A phenylalanine on one strand of the target offered a broad aromatic face to the binder, beside a stretch of loop carrying hydrophobic side chains and open backbone groups. The target was a major tropism determinant N-terminal domain-containing protein from an uncultured Caudovirales phage, and the binder a 67-residue minibinder. All structures and outcomes here were computed, not measured, and may not reflect real binding.

Target sequence: MSYNIEQANSGFLSLTAAGLAVGTNTGTFKTANTLAFTNNGIFKSKAATDNLTFSSGHTALAASQACLFGIWISAAGSIATTQGPIQAAGDPCPVPAAIANYTLVGLIKVTTSSSGAFTPGTTGLGASGVTAAYSDCMDMPGSAQ

Starting binder: SIIERIMEQLIEQAPTLDPELLEQAARRLIRIMEAQNEDSDERIRNLLRKLAEKNPGFEDFYHRFDH

Predicted complex (target, then binder):
Amino acid sequence: MSYNIEQANSGFLSLTAAGLAVGTNTGTFKTANTLAFTNNGIFKSKAATDNLTFSSGHTALAASQACLFGIWISAAGSIATTQGPIQAAGDPCPVPAAIANYTLVGLIKVTTSSSGAFTPGTTGLGASGVTAAYSDCMDMPGSAQ
Amino acid sequence: SIIERIMEQLIEQAPTLDPELLEQAARRLIRIMEAQNEDSDERIRNLLRKLAEKNPGFEDFYHRFDH
Repeated sequence: MSYNIEQANSGFLSLTAAGLAVGTNTGTFKTANTLAFTNNGIFKSKAATDNLTFSSGHTALAASQACLFGIWISAAGSIATTQGPIQAAGDPCPVPAAIANYTLVGLIKVTTSSSGAFTPGTTGLGASGVTAAYSDCMDMPGSAQ
Repeated sequence: SIIERIMEQLIEQAPTLDPELLEQAARRLIRIMEAQNEDSDERIRNLLRKLAEKNPGFEDFYHRFDH
């Protein structure tokens, strides 16, 4: 099973690697590259953008926890995030739910240490006790991470 | 098909894209076509030729792809 095949059949496809990375402002992430994508089969592009924020309403991670965040883009170029179920650090993290009519940009996996915590949108992705792993849609596995 | 619609959109937008971005998009689309068994040498070469016609900087990729 591959996310690329399902997205191509739906017409919501990322065509280039966004270069997901830590953002300049605390609590943000960025796309380091121009993203070319389709929305319902219509070509769109989004310039590299820093200081992207997590959507509201996500659950904070306590110590020794992990989850995936899905990074999604609308037809208008607006970025939104979804959060997968929180797991114990070291356990596989299920993929987050999709956003209707958005195209998947990639995933951010956040893991907290025994002394760490992570509040989405507030805690820096490079903060002490926080580890972030970035996966662009072109590099994504076909199963849970 | 959705893939043909995306191909047509990419060809239409080709003059406005940096050649490197166009290369990434073309590679991605070809890999998707192959995964869905919708590829053929003729379809791929026709796509690459049309992209090179619309974006002269893409012509180097077209020649490298055959190697």

The binder's first helix ran over target Gly11, Thr38, Gly41 and Phe43, while its second lay along Leu13 to Ala17 and reached the target helix bearing Asn4, Ile5 and Asn9. Each variant was compared with the parent, the best design up to that point.

The p.Gln36Val variant was predicted to bind about as well as the parent. Binder Gln36, on the second helix, had hydrogen-bonded to target Asn9; valine packed against Ile5 instead, perhaps a fair exchange.

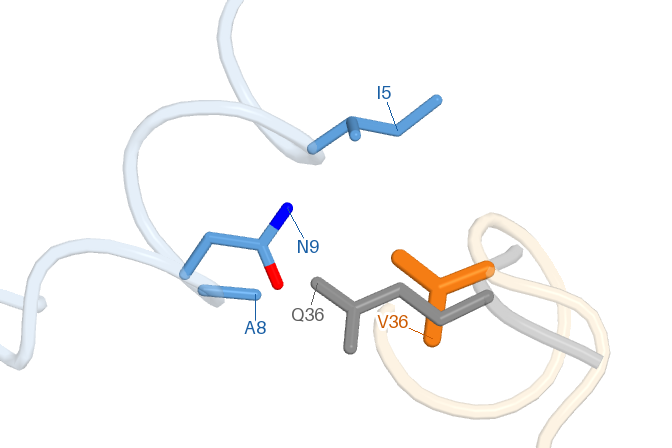
p.Gln36Val near target Ile5, Ala8 and Asn9, with the old side chain gray, the new one orange and target residues blue. Each close-up shows one of several predicted models, with close polar atoms joined by dashes; the text follows the consensus of the predictions, so the two can differ.

In silico, p.Arg5Ile left affinity essentially unchanged. The first-helix arginine had rested on target Gly41, which isoleucine only grazed. Binder Ile6 gained contact with target Leu13, while binder Arg28 lost Leu15.

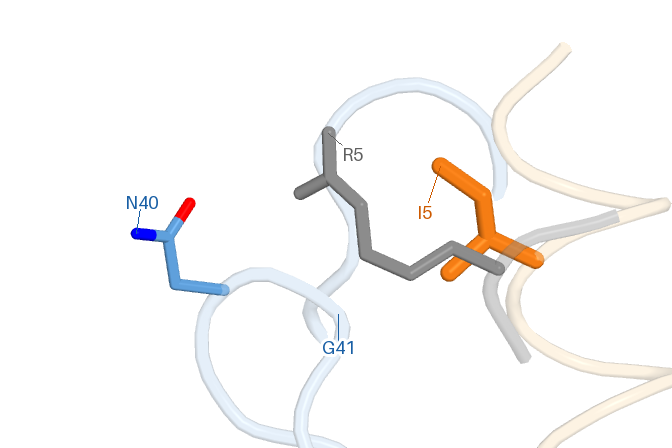
p.Arg5Ile beside target Asn40 and Gly41.

The p.Leu10Tyr + p.Gln36Ser form gripped less tightly in the model, which could not place it reliably. Binder Leu10 had packed on target Phe43, and Gln36 had bonded to Asn9. Since valine was tolerated at 36, I suspect the bulkier tyrosine, though neither mutation was tested alone.

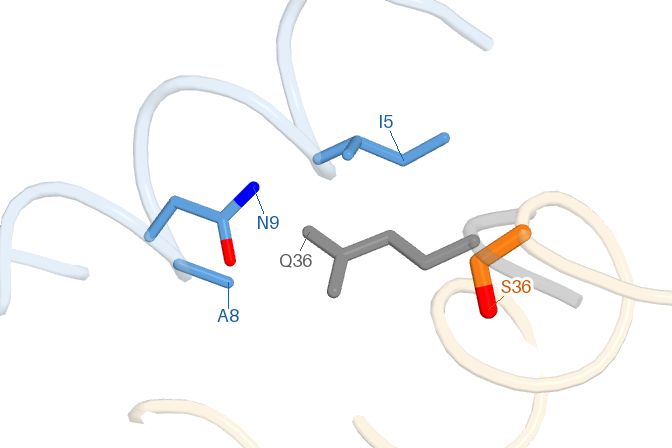
p.Gln36Ser with target Ile5, Ala8 and Asn9.

p.Gln9Glu + p.Ala25Lys seemed to hurt predicted binding badly, leaving no dependable pose. Binder Gln9 had packed on target Phe43 and hydrogen-bonded to its backbone, while Ala25 sat against Leu15. Glutamate lacks the amide's hydrogen-bond donor, and lysine brings length and charge to a hydrophobic spot; either could have been responsible.

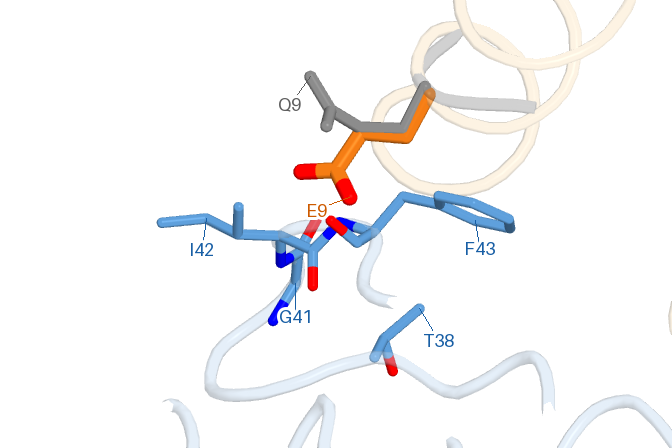
p.Gln9Glu, laid onto the parent's pose, with target Thr38, Gly41, Ile42 and Phe43.

p.Gln13His + p.Ala25Leu appeared to compromise modelled binding, and its placement was uncertain. The parent's Gln13 had touched target Phe43, and its Ala25 had touched Leu15. Leucine may have been too large there, but the histidine could also have contributed.

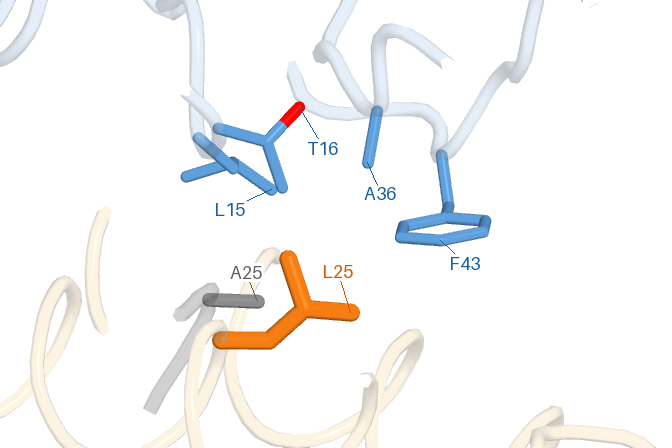
p.Ala25Leu among target Leu15, Thr16, Ala36 and Phe43.

For p.Arg5Met + p.Ala35Val, computed binding was flat. Methionine kept the contact with target Gly41, and valine, on the second helix, kept alanine's contact with Ile5.

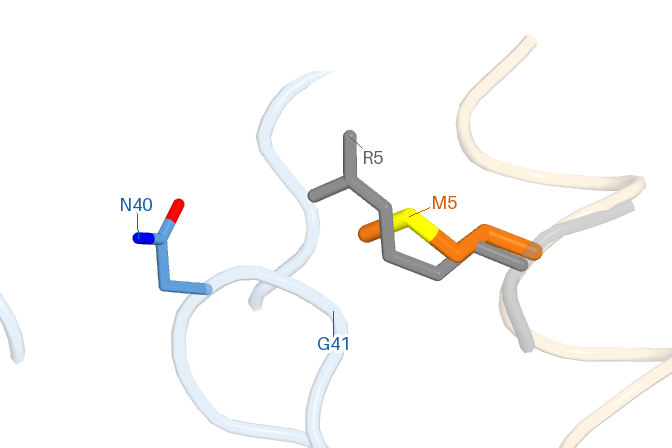
p.Arg5Met next to target Asn40 and Gly41.

The p.Arg5Lys variant was no different from the parent in predicted binding. Lysine kept the charge but lost steady contact with target Gly41, while binder Gln24 picked up Met138. Position 5 apparently contributed little.

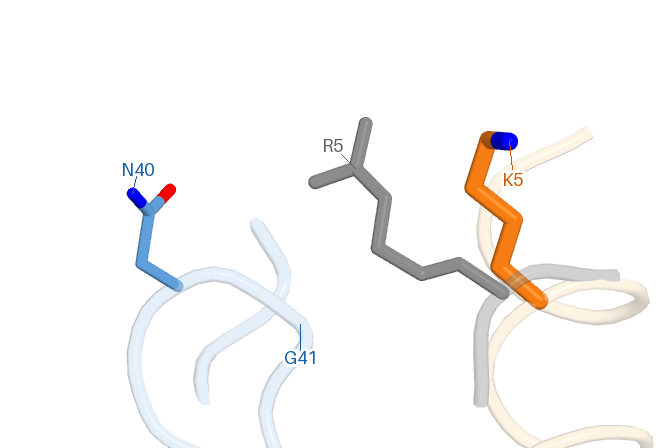
p.Arg5Lys alongside target Asn40 and Gly41.

p.Ala35Arg was expected to raise affinity, and this variant became the parent. Alanine had packed on target Ile5, whereas arginine merely brushed Asn4; elsewhere, binder Ile6 gained Leu13. The contacts did not really explain the improvement, since that Leu13 contact had also appeared with p.Arg5Ile.

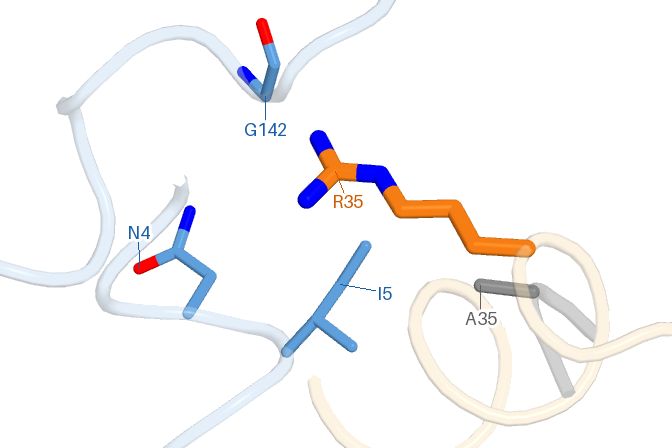
p.Ala35Arg near target Asn4, Ile5 and Gly142.

With p.Leu21Phe + p.Arg35Tyr, the modelled grip loosened. On the second helix, phenylalanine kept leucine's contacts with target Thr16 and Thr34 and added target Leu35 and Ala36, while tyrosine skimmed Tyr3 instead of Asn4. Binder Ile6 traded Leu13 for Gly41, and Gln9 bonded to the Gly41 backbone. The added contacts brought no net benefit, and the cost could have come from either mutation.

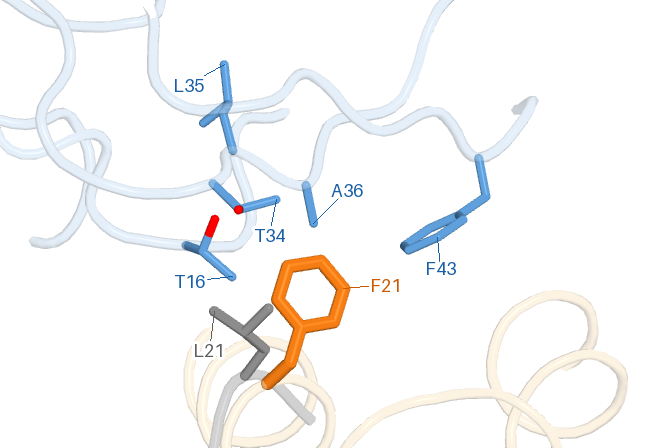
p.Leu21Phe with target Thr16, Thr34, Leu35, Ala36 and Phe43.

p.Ile32Leu seemed to hurt binding in the prediction. In this parent, the second-helix isoleucine touched both target Ala8 and Leu13; leucine retained only Leu13. The two are isomers, so the fit probably depended on where the side chain branched.

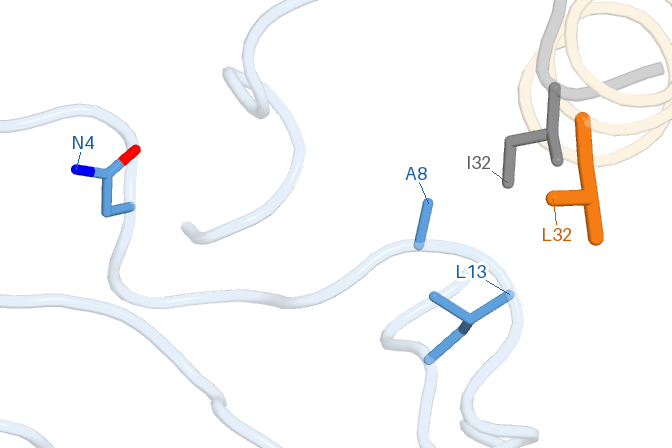
p.Ile32Leu against target Asn4, Ala8 and Leu13.

p.Ile2Met appeared to boost computed binding and was carried forward. At the start of the first helix, the parent's isoleucine touched target Asn9, while methionine also reached Ser10, Gly11 and Asn40. A longer, flexible chain presumably lay better across these small and polar residues.

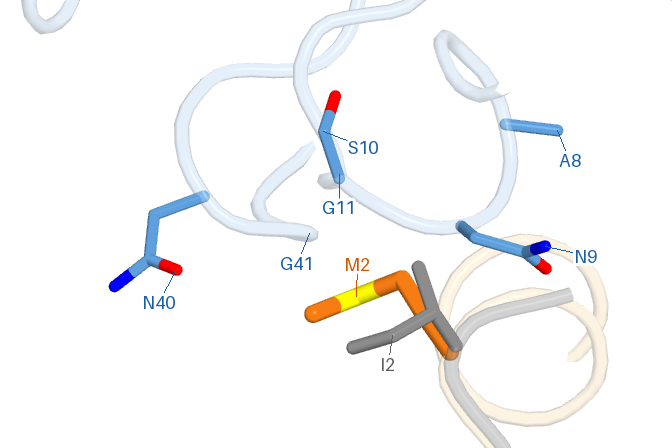
p.Ile2Met with target Ala8 to Gly11, Asn40 and Gly41.

For p.Met2Gly + p.Leu21Ser, predicted binding was sharply down, with no trustworthy pose. Glycine removed the side chain that had spanned target Asn9 to Gly11 and Asn40, and serine replaced the leucine covering Thr16 and Thr34. Losing hydrophobic packing from both helices was a plausible cause, though their shares could not be separated.

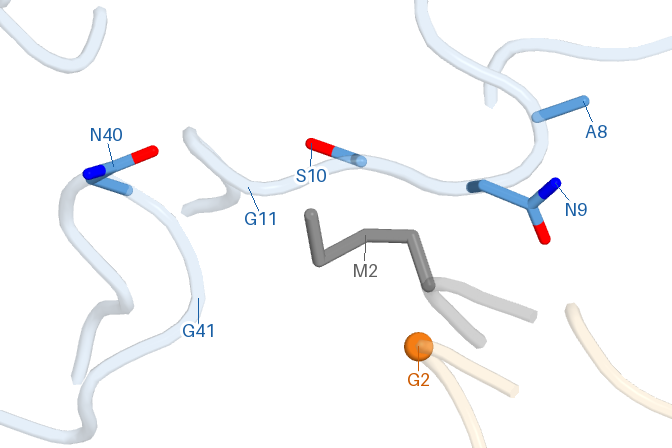
p.Met2Gly facing target Ala8 to Gly11, Asn40 and Gly41.

The p.Ala25Thr variant was a far weaker binder than the parent in the model. Alanine had only lightly touched target Leu15 and Thr16; threonine packed on Leu15, and binder Ile6 lost Leu13. This single mutation suggested a space too tight for more than a methyl group, consistent with the earlier lysine and leucine variants.

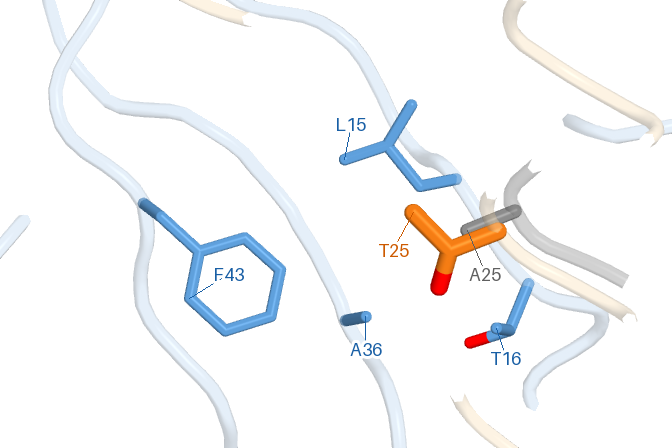
p.Ala25Thr among target Leu15, Thr16, Ala36 and Phe43.

In silico, p.Gln13Ala + p.Gln24Glu raised affinity, giving a new parent. Alanine still packed on target Phe43. Glutamate kept glutamine's contact with Thr16 and its hydrogen bond to the Ala17 backbone, but no longer packed on Ala17 or Met138. A carboxylate is a good acceptor for a backbone NH, and alanine favors helix, so either might have helped.

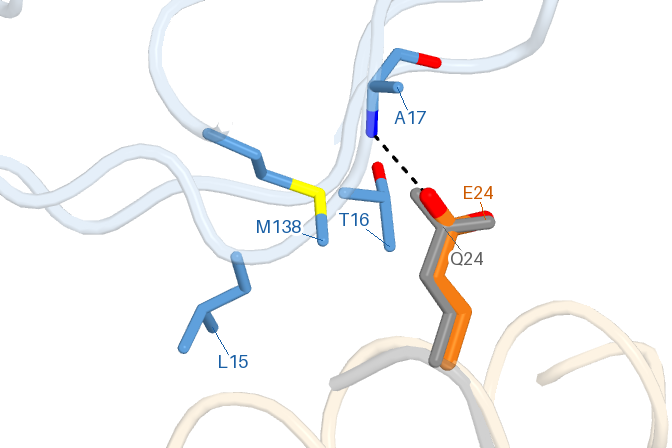
p.Gln24Glu beside target Leu15, Thr16, Ala17 and Met138.

The p.Ile3Leu + p.Arg27Ala form was predicted to hold on about as tightly as the parent. Leucine gave up the first-helix isoleucine's contact with target Ala8, at no evident cost, and neither residue at binder position 27 steadily touched the target.

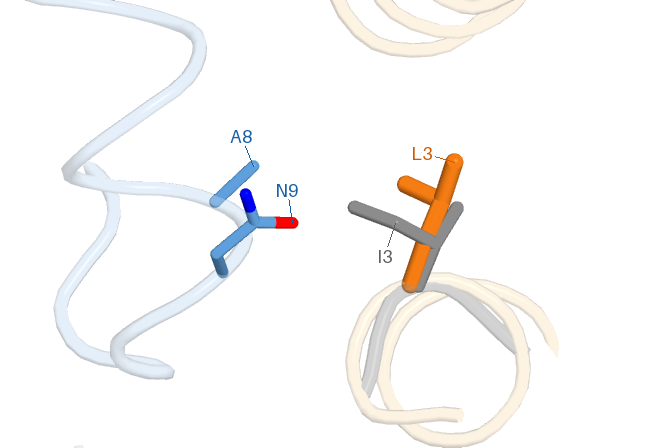
p.Ile3Leu near target Ala8 and Asn9.

p.Ile11Val seemed not to matter for computed binding. Neither side chain at this first-helix position made steady contact with the target.

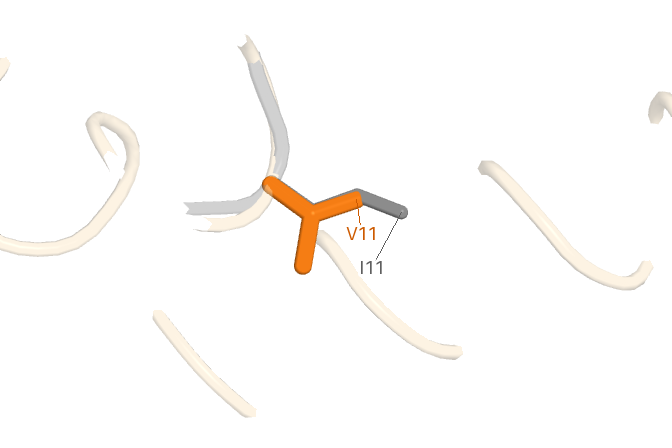
p.Ile11Val, with no target residue close enough to be drawn.

p.Ala25Ser + p.Ile32Leu appeared to weaken predicted binding. Serine pressed on target Leu15 where alanine had only brushed it, and leucine again lost Ala8, this time adding Asn4 while keeping Leu13. Binder Leu21 gained target Ala36, and Arg28 packed on Asn4. Because p.Ile32Leu had already been unfavorable alone, serine's own effect remained unclear.

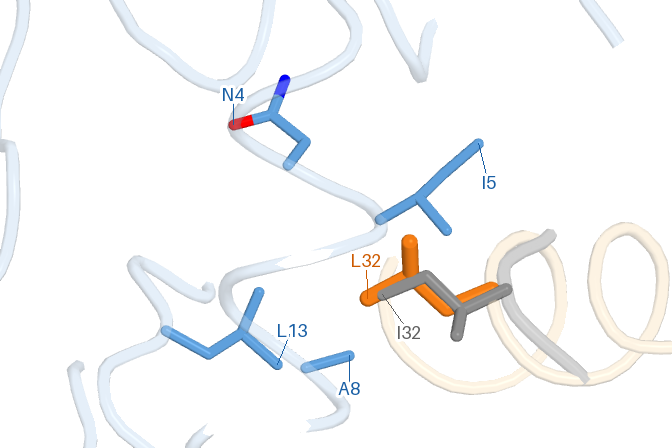
p.Ile32Leu with target Asn4, Ile5, Ala8 and Leu13.

For p.Leu29Trp, modelled binding fell steeply. The second-helix leucine had packed on target Leu15, but tryptophan made no steady target contact, and binder Met2 lost Ser10. The indole was probably too large for that space.

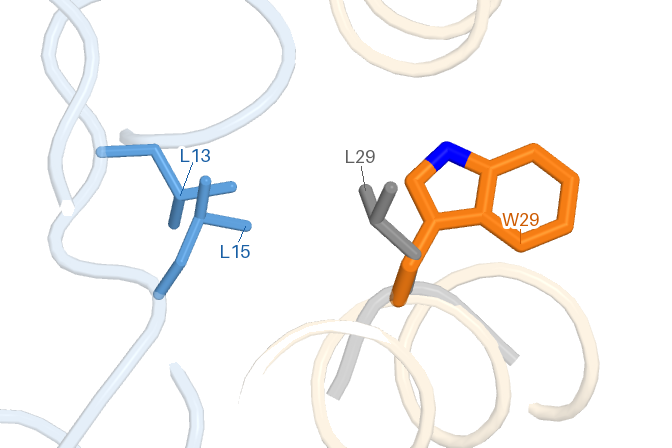
p.Leu29Trp near target Leu13 and Leu15.

The best design was therefore the last parent, carrying p.Ile2Met + p.Gln13Ala + p.Gln24Glu + p.Ala35Arg. It was predicted to bind far better than the starting binder, with a confidently modelled interface.

Final binder: SMIERIMEQLIEAAPTLDPELLEEAARRLIRIMERQNEDSDERIRNLLRKLAEKNPGFEDFYHRFDH

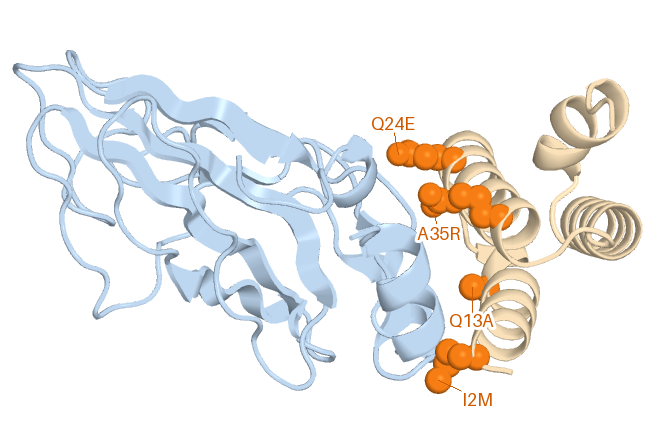
The final complex, with the target pale blue, the binder pale orange and side chains that differ from the start as orange spheres.

Overall, the predictions favored closely fitted hydrophobic side chains, supported by hydrogen bonds to the target's backbone. Binder Gln9, Leu10, Ala13 and Leu17 surrounded target Phe43, and Ile6 covered Leu13 and Thr38. Methionine was preferred to isoleucine at binder position 2, over target Asn9 to Gly11. The second helix did best with Leu21 on target Thr16 and Thr34, a small alanine at 25, Leu29 on Leu15, and β-branched Ile32 across Ala8 and Leu13.

The polar anchors were binder Gln9 to the Phe43 backbone, Glu24 to the Ala17 backbone, and Arg28, never mutated, to target Asn4 and the Ser14 backbone. Arginine was favored at binder position 35 for reasons that stayed obscure, whereas positions 3, 5, 11, 27 and 36 accepted at least some changes. The predictions argued against leucine at 32, against stripping positions 2 and 21 together, and above all against added bulk at 25 or 29, where the binder met target Leu15.